# Minibinder design against an SCP-2 family protein

The target is an SCP-2 sterol transfer family protein from a Candidatus Lokiarchaeota archaeon. Its sequence, which may be one domain of the full protein, is: MVDAELIKQLIELRDKEKREAKDALTLFGIYKELVKDIEEVKEELDDMDEIIIQNNYTDADFKYWVKLGNGKFDVGQGEASDPSVIMNADTETWSGLGSGDIDATSAYMAGDLSIEGNLQDAMAYGEVLDLIRDFIEDLEE

The site is mostly helical. It includes the acidic residues E40, E43, E44, D46, D47, E127 and D130, along with a more mixed surface running from D103 to L113 and on to L119, Q120 and M123.

All structures and effects on binding described here come from prediction, and none from laboratory measurement.

The starting design is a 67-residue helical minibinder with an arginine-rich N-terminus: RRRRRRRRRRRLRLRRRLLPLIIQFREEVREAASEGDWEKVRRIIRRFFEVIVVALEALLEEAAEDQ

Computed backbone of the complex, before any changes:
């Protein structure tokens, strides 16, 4: 059962007019808790080996990582020691990706999002995020 | 059995994304070309093929496991 406080925090974050880089940690921290209640996401995480995504801001001194797979979903600030994928973008691009206003594949093709490393892992990461966002969208019905 | 049903659902989602991916590609090229940004056009083309190859390999791998 999804915690109503998590949903409230998601809405507050989405309604924020100007997102900061640290809001990414808040969002992914909420995702970490939500995935515990999303059966389809748990099943997907169980079926994949762990991948480590390094997310960097090109216009701010801020970095964070996401680890997912092997039944886990975790986030932390800073640099991971051996990431599968390194993603680089500016604050505007990250904000749009987080809100859903910018499609990640379109940003990659346009050059607004840089992806270094295993593109298959990057796409698997995107699929997990899509599953989480689909669940959130269904709840707002 | 649940794993096979789950894999089948994933394949259907991936197949559904191929057409939108082609549409996104065309829109991105059109926009970049309208701006005269030839380097961006070249980048979009290169990245599109990278993505489509990965997507097709994933679909082929999932289909083989279902056989």
């Amino acid at each position: 059962m999804v915690d109503a406080e998590l949903i409230k925090q998601l809405i507050e974050l989405r309604d924020k007019e100007k997102r900061e880089a640290k809001d990414a940690l808040t969002l992914f921290g909420i995702y970490k808790e939500l995935v515990k209640d999303i059966e389809e996401v748990k099943e997907e995480l169980d079926d994949m080996d762990e991948i480590i995504i390094q997310n960097n801001y090109t216009d701010a001194d801020f970095k964070y990582w996401v680890k997912l797979g092997n039944g886990k979903f975790d986030v932390g600030q800073g640099e991971a020691s051996d990431p599968s994928v390194i993603m680089n973008a500016d604050t505007e691009t990250w904000s749009g990706l987080g809100s859903g206003d910018i499609d990640a594949t379109s940003a990659y093709m346009a050059g607004d999002l840089s992806i270094e490393g295993n593109l298959q892992d990057a796409m698997a990461y995107g699929e997990v995020l899509d599953l989480i966002r689909d669940f959130i969208e269904d709840l707002e019905e | 059995r649940r794993r096979r049903r789950r894999r089948r659902r994933r394949r259907l989602r991936l197949r559904r994304r191929l057409l939108p991916l082609i549409i996104q590609f065309r829109e991105e090229v059109r926009e970049a070309a309208s701006e005269g940004d030839w380097e961006k056009v070249r980048r979009i083309i290169r990245r599109f093929f990278e993505v489509i190859v990965v997507a097709l390999e994933a679909l082929l791998e999932e289909a083989a496991e279902d056989q």

It has no reliably predicted position on the target. Each variant is compared with the parent sequence, meaning the best design up to that point. Substitutions are always in the binder.

## 1. L14Q

L14Q, in the binder's first helix, leaves predicted binding essentially unchanged. Neither the leucine nor the more polar glutamine gives a settled complex, so the comparison says little about what this position needs. The parent sequence keeps L14.

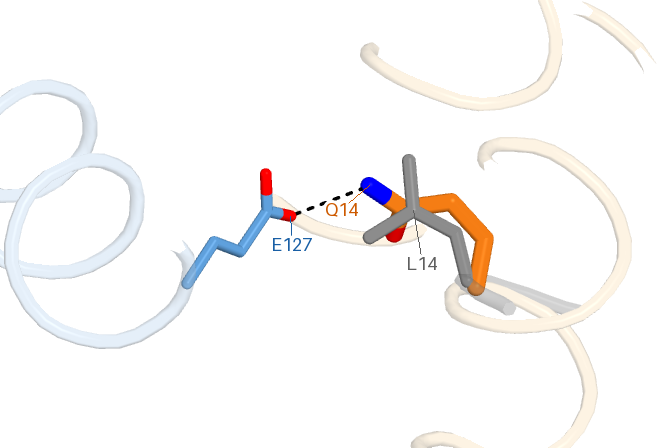
L14Q beside target E127, with the old side chain in gray, the new one in orange and target residues in blue. Here and below, any dashes link polar atoms that lie close in one sampled model; the text goes by what most predictions agree on, which may be fewer bonds.

## 2. R47W

With R47W in the second helix, the design ranks worse. A flexible, positive side chain becomes a bulky aromatic one, but neither version docks convincingly, so no particular contact can be blamed. R47 stays.

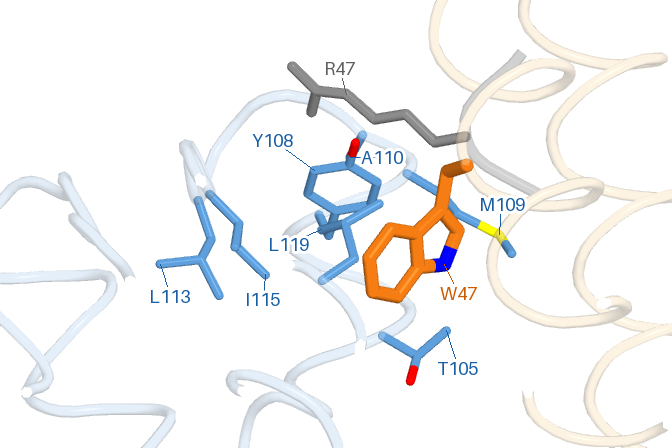
R47W with target T105, Y108, M109, L113 and L119 among the surrounding residues.

## 3. V51F

V51F, one turn further along the second helix, is predicted to be harmful. The binder's placement is uncertain with either valine or the larger phenylalanine, which leaves the decline unexplained. The substitution is dropped.

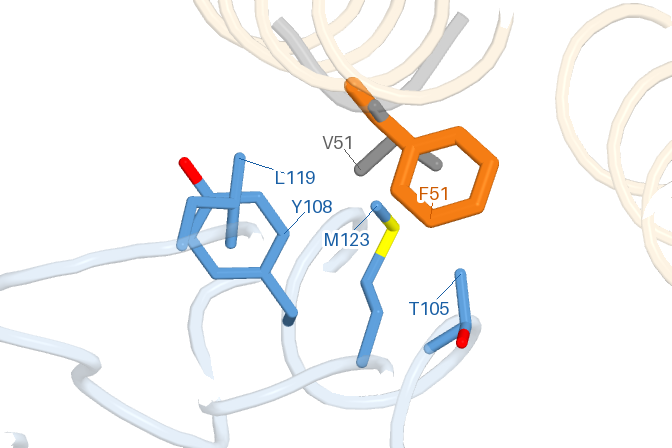
V51F near target T105, Y108, L119 and M123.

## 4. A55L

A55L, also in the second helix, ranks far better. The binder now takes up a defined position, with L55 resting against target M123. Leucine reaches further than alanine and suits methionine's nonpolar side chain, so it plausibly supplies a hydrophobic anchor that was missing. This variant becomes the parent sequence.

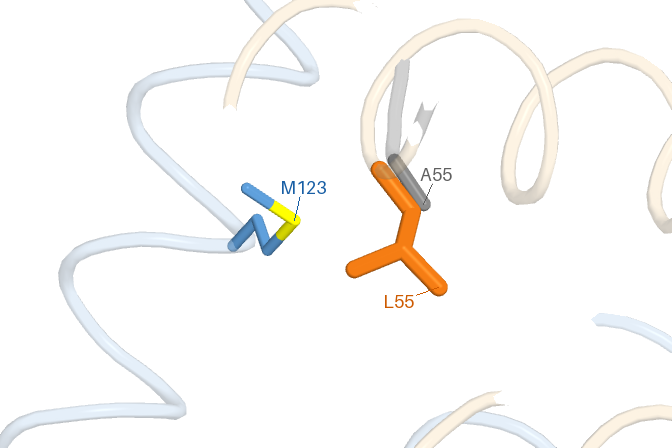
A55L next to target M123.

## 5. R6F

Predicted binding is sharply reduced by R6F, in the first helix. Binder R6 lies along target E43, E44 and D47 and forms salt bridges with E44 and D47. Phenylalanine touches E40 and E44 but cannot pair with their charges.

The effects spread: binder R9 and R13 lose salt bridges to target E43 and E44, respectively, and binder Q24 loses its hydrogen bond to target D103. New bridges from binder R3 and R17 evidently do not compensate. An uncharged ring seems poorly suited to this acidic patch, and R6 is retained.

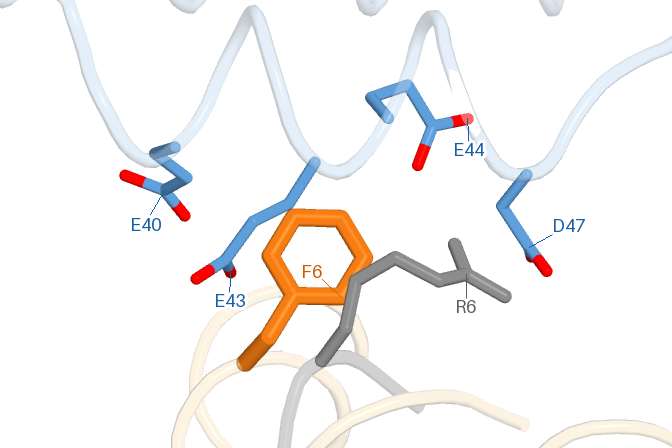
R6F among target E40, E43, E44 and D47.

## 6. V54T and E61Q

Together, V54T and E61Q in the second helix are predicted to be helpful. Threonine is close to valine in shape and preserves its contacts with target L119, Q120 and M123, while a hydrogen bond involving backbone now links position 54 to Q120. Position 61 has no lasting contact with the target as either glutamate or glutamine. Elsewhere, binder L14 comes against target M123, and binder V51 loses touch with target T105.

The hydrogen bond is an attractive explanation, but removing a negative charge could also help against an acidic target, and neither substitution is tested alone. Both enter the parent sequence.

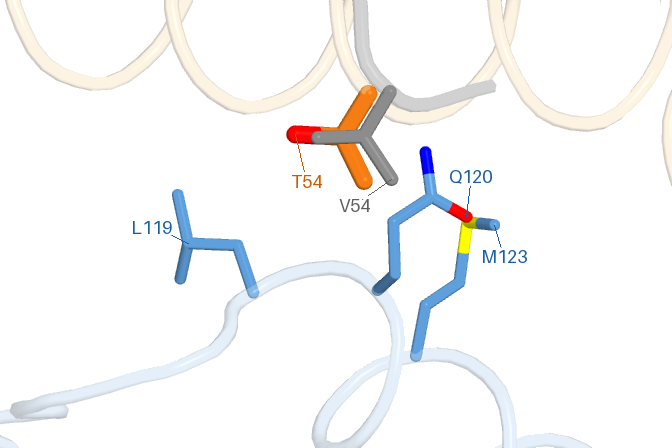
V54T with target L119, Q120 and M123.

## 7. E62V

The variant carrying E62V ranks worse. This position, late in the second helix, does not engage the target before or after the change, and binder V51 even regains its contact with target T105. The contacts therefore do not account for the result, although valine's weak tendency to form helices might contribute. E62 is kept.

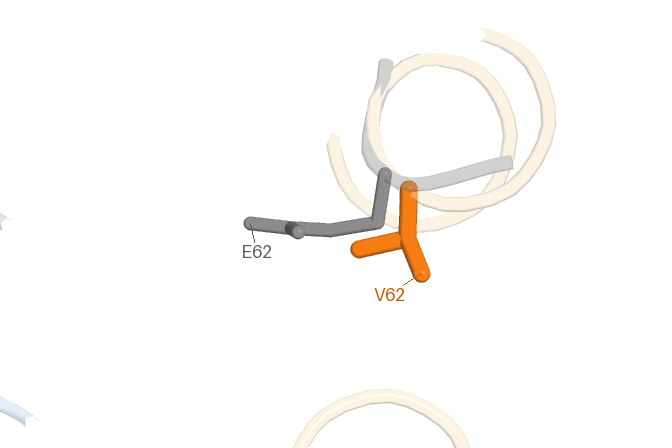
E62V, with no target residue close enough to be drawn.

## 8. F48L

F48L, in the second helix, causes a large drop in predicted binding. Binder F48 sits against target M109, whereas the leucine variant cannot be placed reliably at all. Aromatic rings pair well with methionine, and the result suggests that a smaller hydrophobic side chain is not enough here. The parent sequence keeps F48.

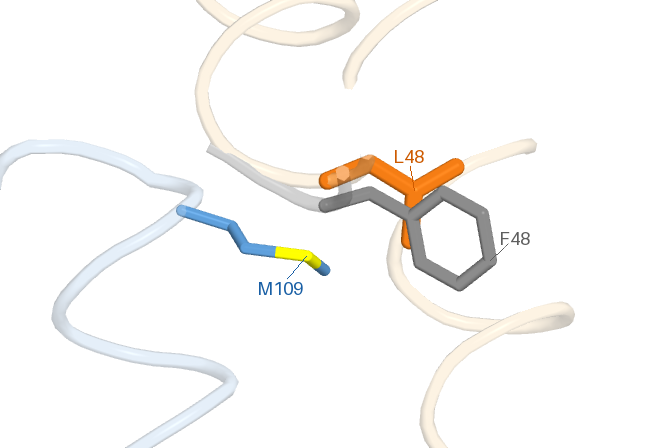
F48L beside target M109.

## 9. R6F

R6F, now made in the parent sequence containing T54 and Q61, ranks far worse. This time phenylalanine touches the same target residues as arginine, namely E43, E44 and D47, but the salt bridges to E44 and D47 are gone. Binder R10 picks up a bridge to target E44 while losing its packing against E127, and binder L14 leaves target M123.

Similar results in two backgrounds suggest that position 6 needs its positive charge, and that simply covering the same surface is insufficient. R6 stays.

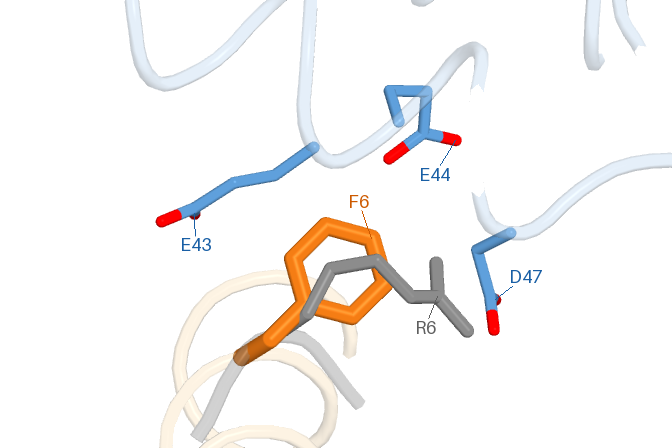
R6F against target E43, E44 and D47.

## 10. L21A and Q24S

The first-helix pair L21A and Q24S is predicted to be very harmful. Binder L21 only grazes target T105, and alanine makes similarly faint contact with T105 and M109. The shorter serine at position 24 trades glutamine's hydrogen bond to target D103 for one to S106.

Further away, binder R10 and L14 lose packing against target E127 and M123, respectively, and binder R47 loses its hydrogen bond to the backbone of target L113. Shortening both side chains may shift how the binder sits, but their effects cannot be separated. Neither is carried forward.

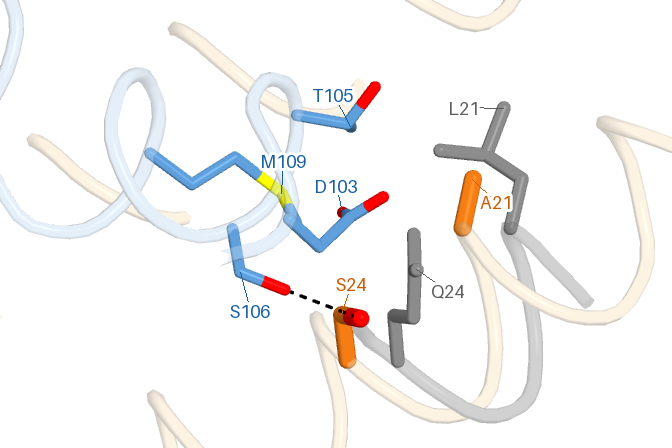
L21A and Q24S near target D103, T105, S106 and M109.

## 11. R9H

With R9H in the first helix, predicted binding is greatly reduced. Binder R9 forms salt bridges with target E40 and E43, while histidine, shorter and mostly uncharged at neutral pH, holds no steady contact. Binder R3 also loses its bridge to target D47, and binder R6 loses packing against E44 and D47. The arginines appear to support one another on this patch, and R9 is retained.

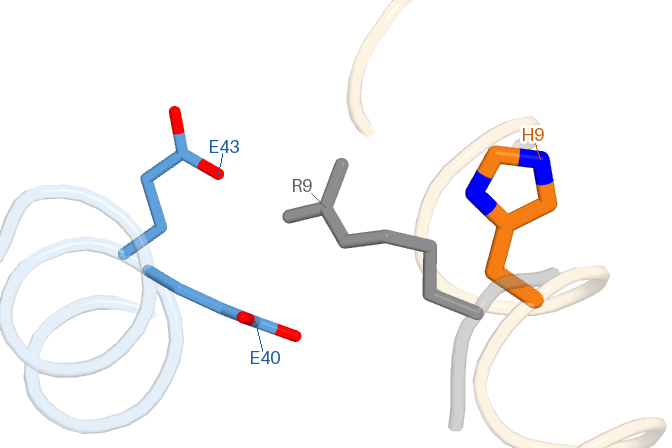
R9H with target E40 and E43.

## 12. R47M and E57T

Combining R47M and E57T in the second helix gives a variant that ranks far worse. Binder R47 both lies against target Y108 and M109 and hydrogen-bonds to the backbone of Y108 and L113. Methionine preserves the packing but cannot donate those bonds. At position 57, glutamate's hydrogen bond to target Q120 gives way to a faint touch from threonine. Binder K40 and I44 also lose contact with target A110 and M109, respectively.

Either substitution could be responsible, though the earlier decline with R47W is consistent with a preference for arginine at 47. Both are discarded.

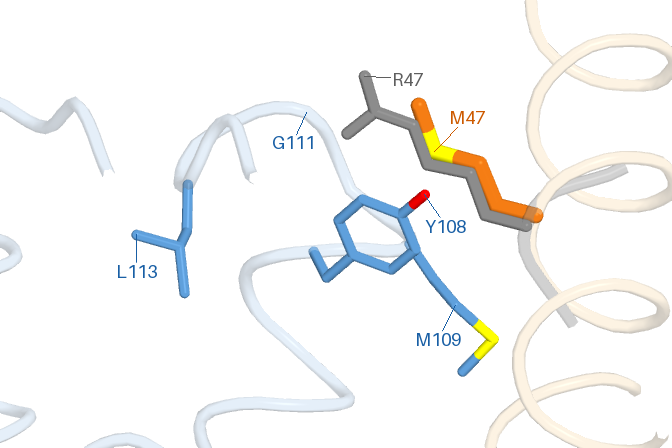
R47M among target Y108, M109, G111 and L113.

## 13. L14M

L14M, in the first helix, is predicted to be severely harmful. Binder L14 fits against target M123 and E127, and with methionine the complex no longer has a dependable arrangement. Leucine's branched shape may suit this spot better than a flexible straight chain. L14Q made little difference earlier, but that parent sequence had no defined interface to lose. L14 stays.

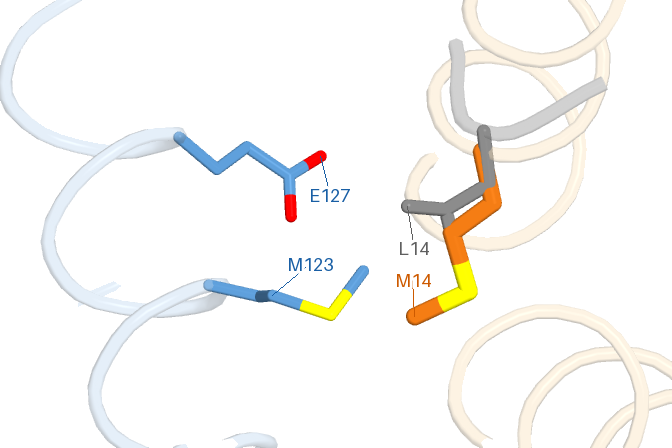
L14M beside target M123 and E127.

## 14. E50L

E50L, in the second helix, is predicted to be harmless but brings no clear gain. Glutamate's hydrogen bond to target Y108 is replaced by nonpolar contact with target L119, and binder R10 loses its packing against target E127. The gains and losses may roughly cancel. The parent sequence keeps E50.

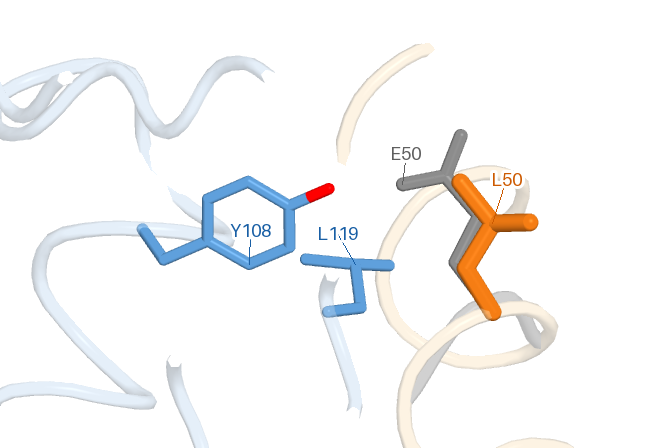
E50L with target Y108 and L119.

## 15. F25E and L55M

Predicted binding falls steeply with F25E in the first helix and L55M in the second. In the parent sequence, F25 contacts target M109 and L55 contacts target M123, but the variant finds no convincing placement. A charged glutamate is a poor partner for methionine, and M55 may not reproduce leucine's fit. With both contacts altered at once, the cause remains open. Neither substitution is kept.

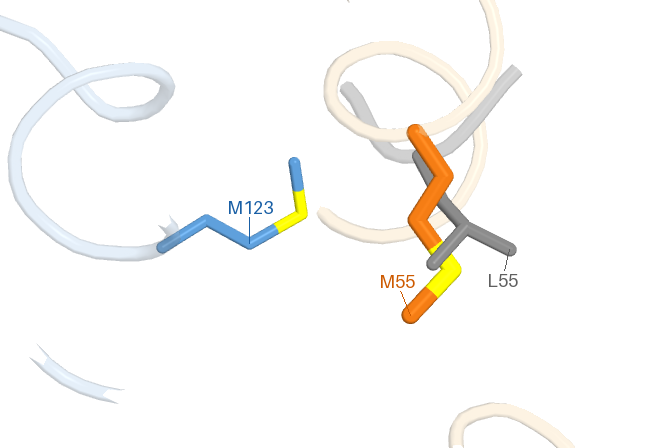
L55M near target M123, with the variant laid onto the parent sequence's pose.

## 16. E28L

E28L, in the first helix, ranks better. Glutamate only brushes target S106, M109 and A110, whereas leucine settles against S106 and M109. Binder L21 also reaches target M109, Q24 adds a hydrogen bond to target S106, and V51 again meets target T105.

The L21 and V51 contacts also appear in variants that rank worse, so the likelier explanation is the replacement of a charge with a nonpolar side chain beside M109. E28L is carried forward.

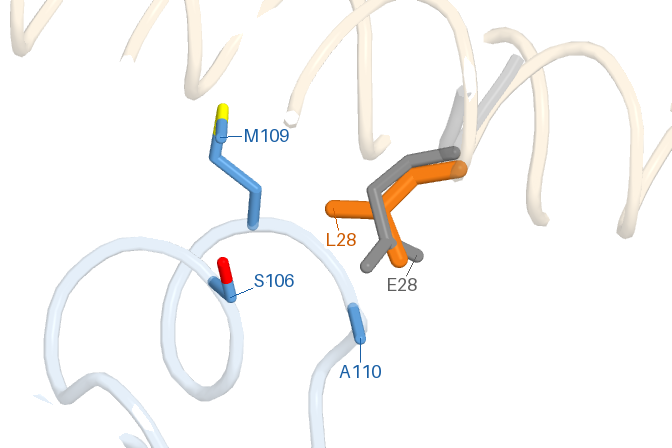
E28L with target S106, M109 and A110.

## The final design and what the target favors

The best design overall combines A55L, V54T, E61Q and E28L: RRRRRRRRRRRLRLRRRLLPLIIQFRELVREAASEGDWEKVRRIIRRFFEVIVTLLEALLQEAAEDQ

It ranks far better than the starting design, and its interface is predicted with confidence.

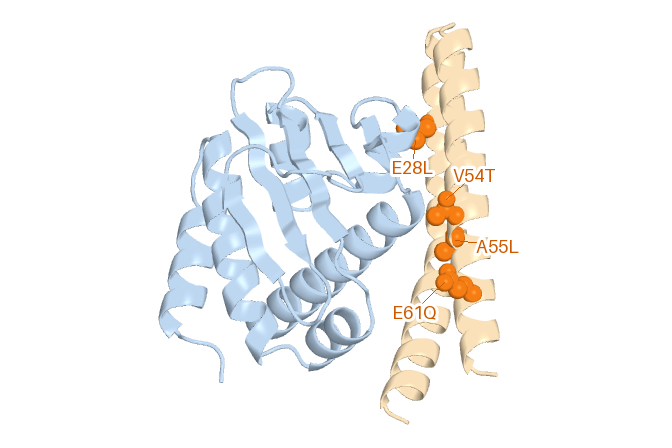
The final complex, with the target in pale blue, the binder in pale orange and the side chains that differ from the start as orange spheres.

The predictions favor long, positive side chains facing the target's acidic residues. Binder R2, R3, R5, R6, R9, R10, R13 and R17 form salt bridges across target E40, E43, E44, D46, D47, E127 and D130. The evidence is strongest for arginine at 6 and 9, since the other positions were not varied.

Around the target's methionines, the predictions favor hydrophobic side chains of particular shapes. Target M123 takes leucine at binder positions 14 and 55, with T54 alongside. Target M109 is surrounded by binder L21, F25, L28, I44 and F48, with direct support for leucine at 28 and phenylalanine at 48.

Polar contacts complete the modelled interface: binder Q24 with target D103 and S106, R47 with the backbone of Y108 and L113, and T54 with Q120. Their individual contributions are less certain, and position 50 accepts either glutamate or leucine.

The predictions argue against removing the charge at binder positions 6 or 9, placing acidic side chains beside target M109, or assuming that one hydrophobic residue can stand in for another, as at 14 and 48. Even a position away from the target, such as 62, cannot be assumed free to change.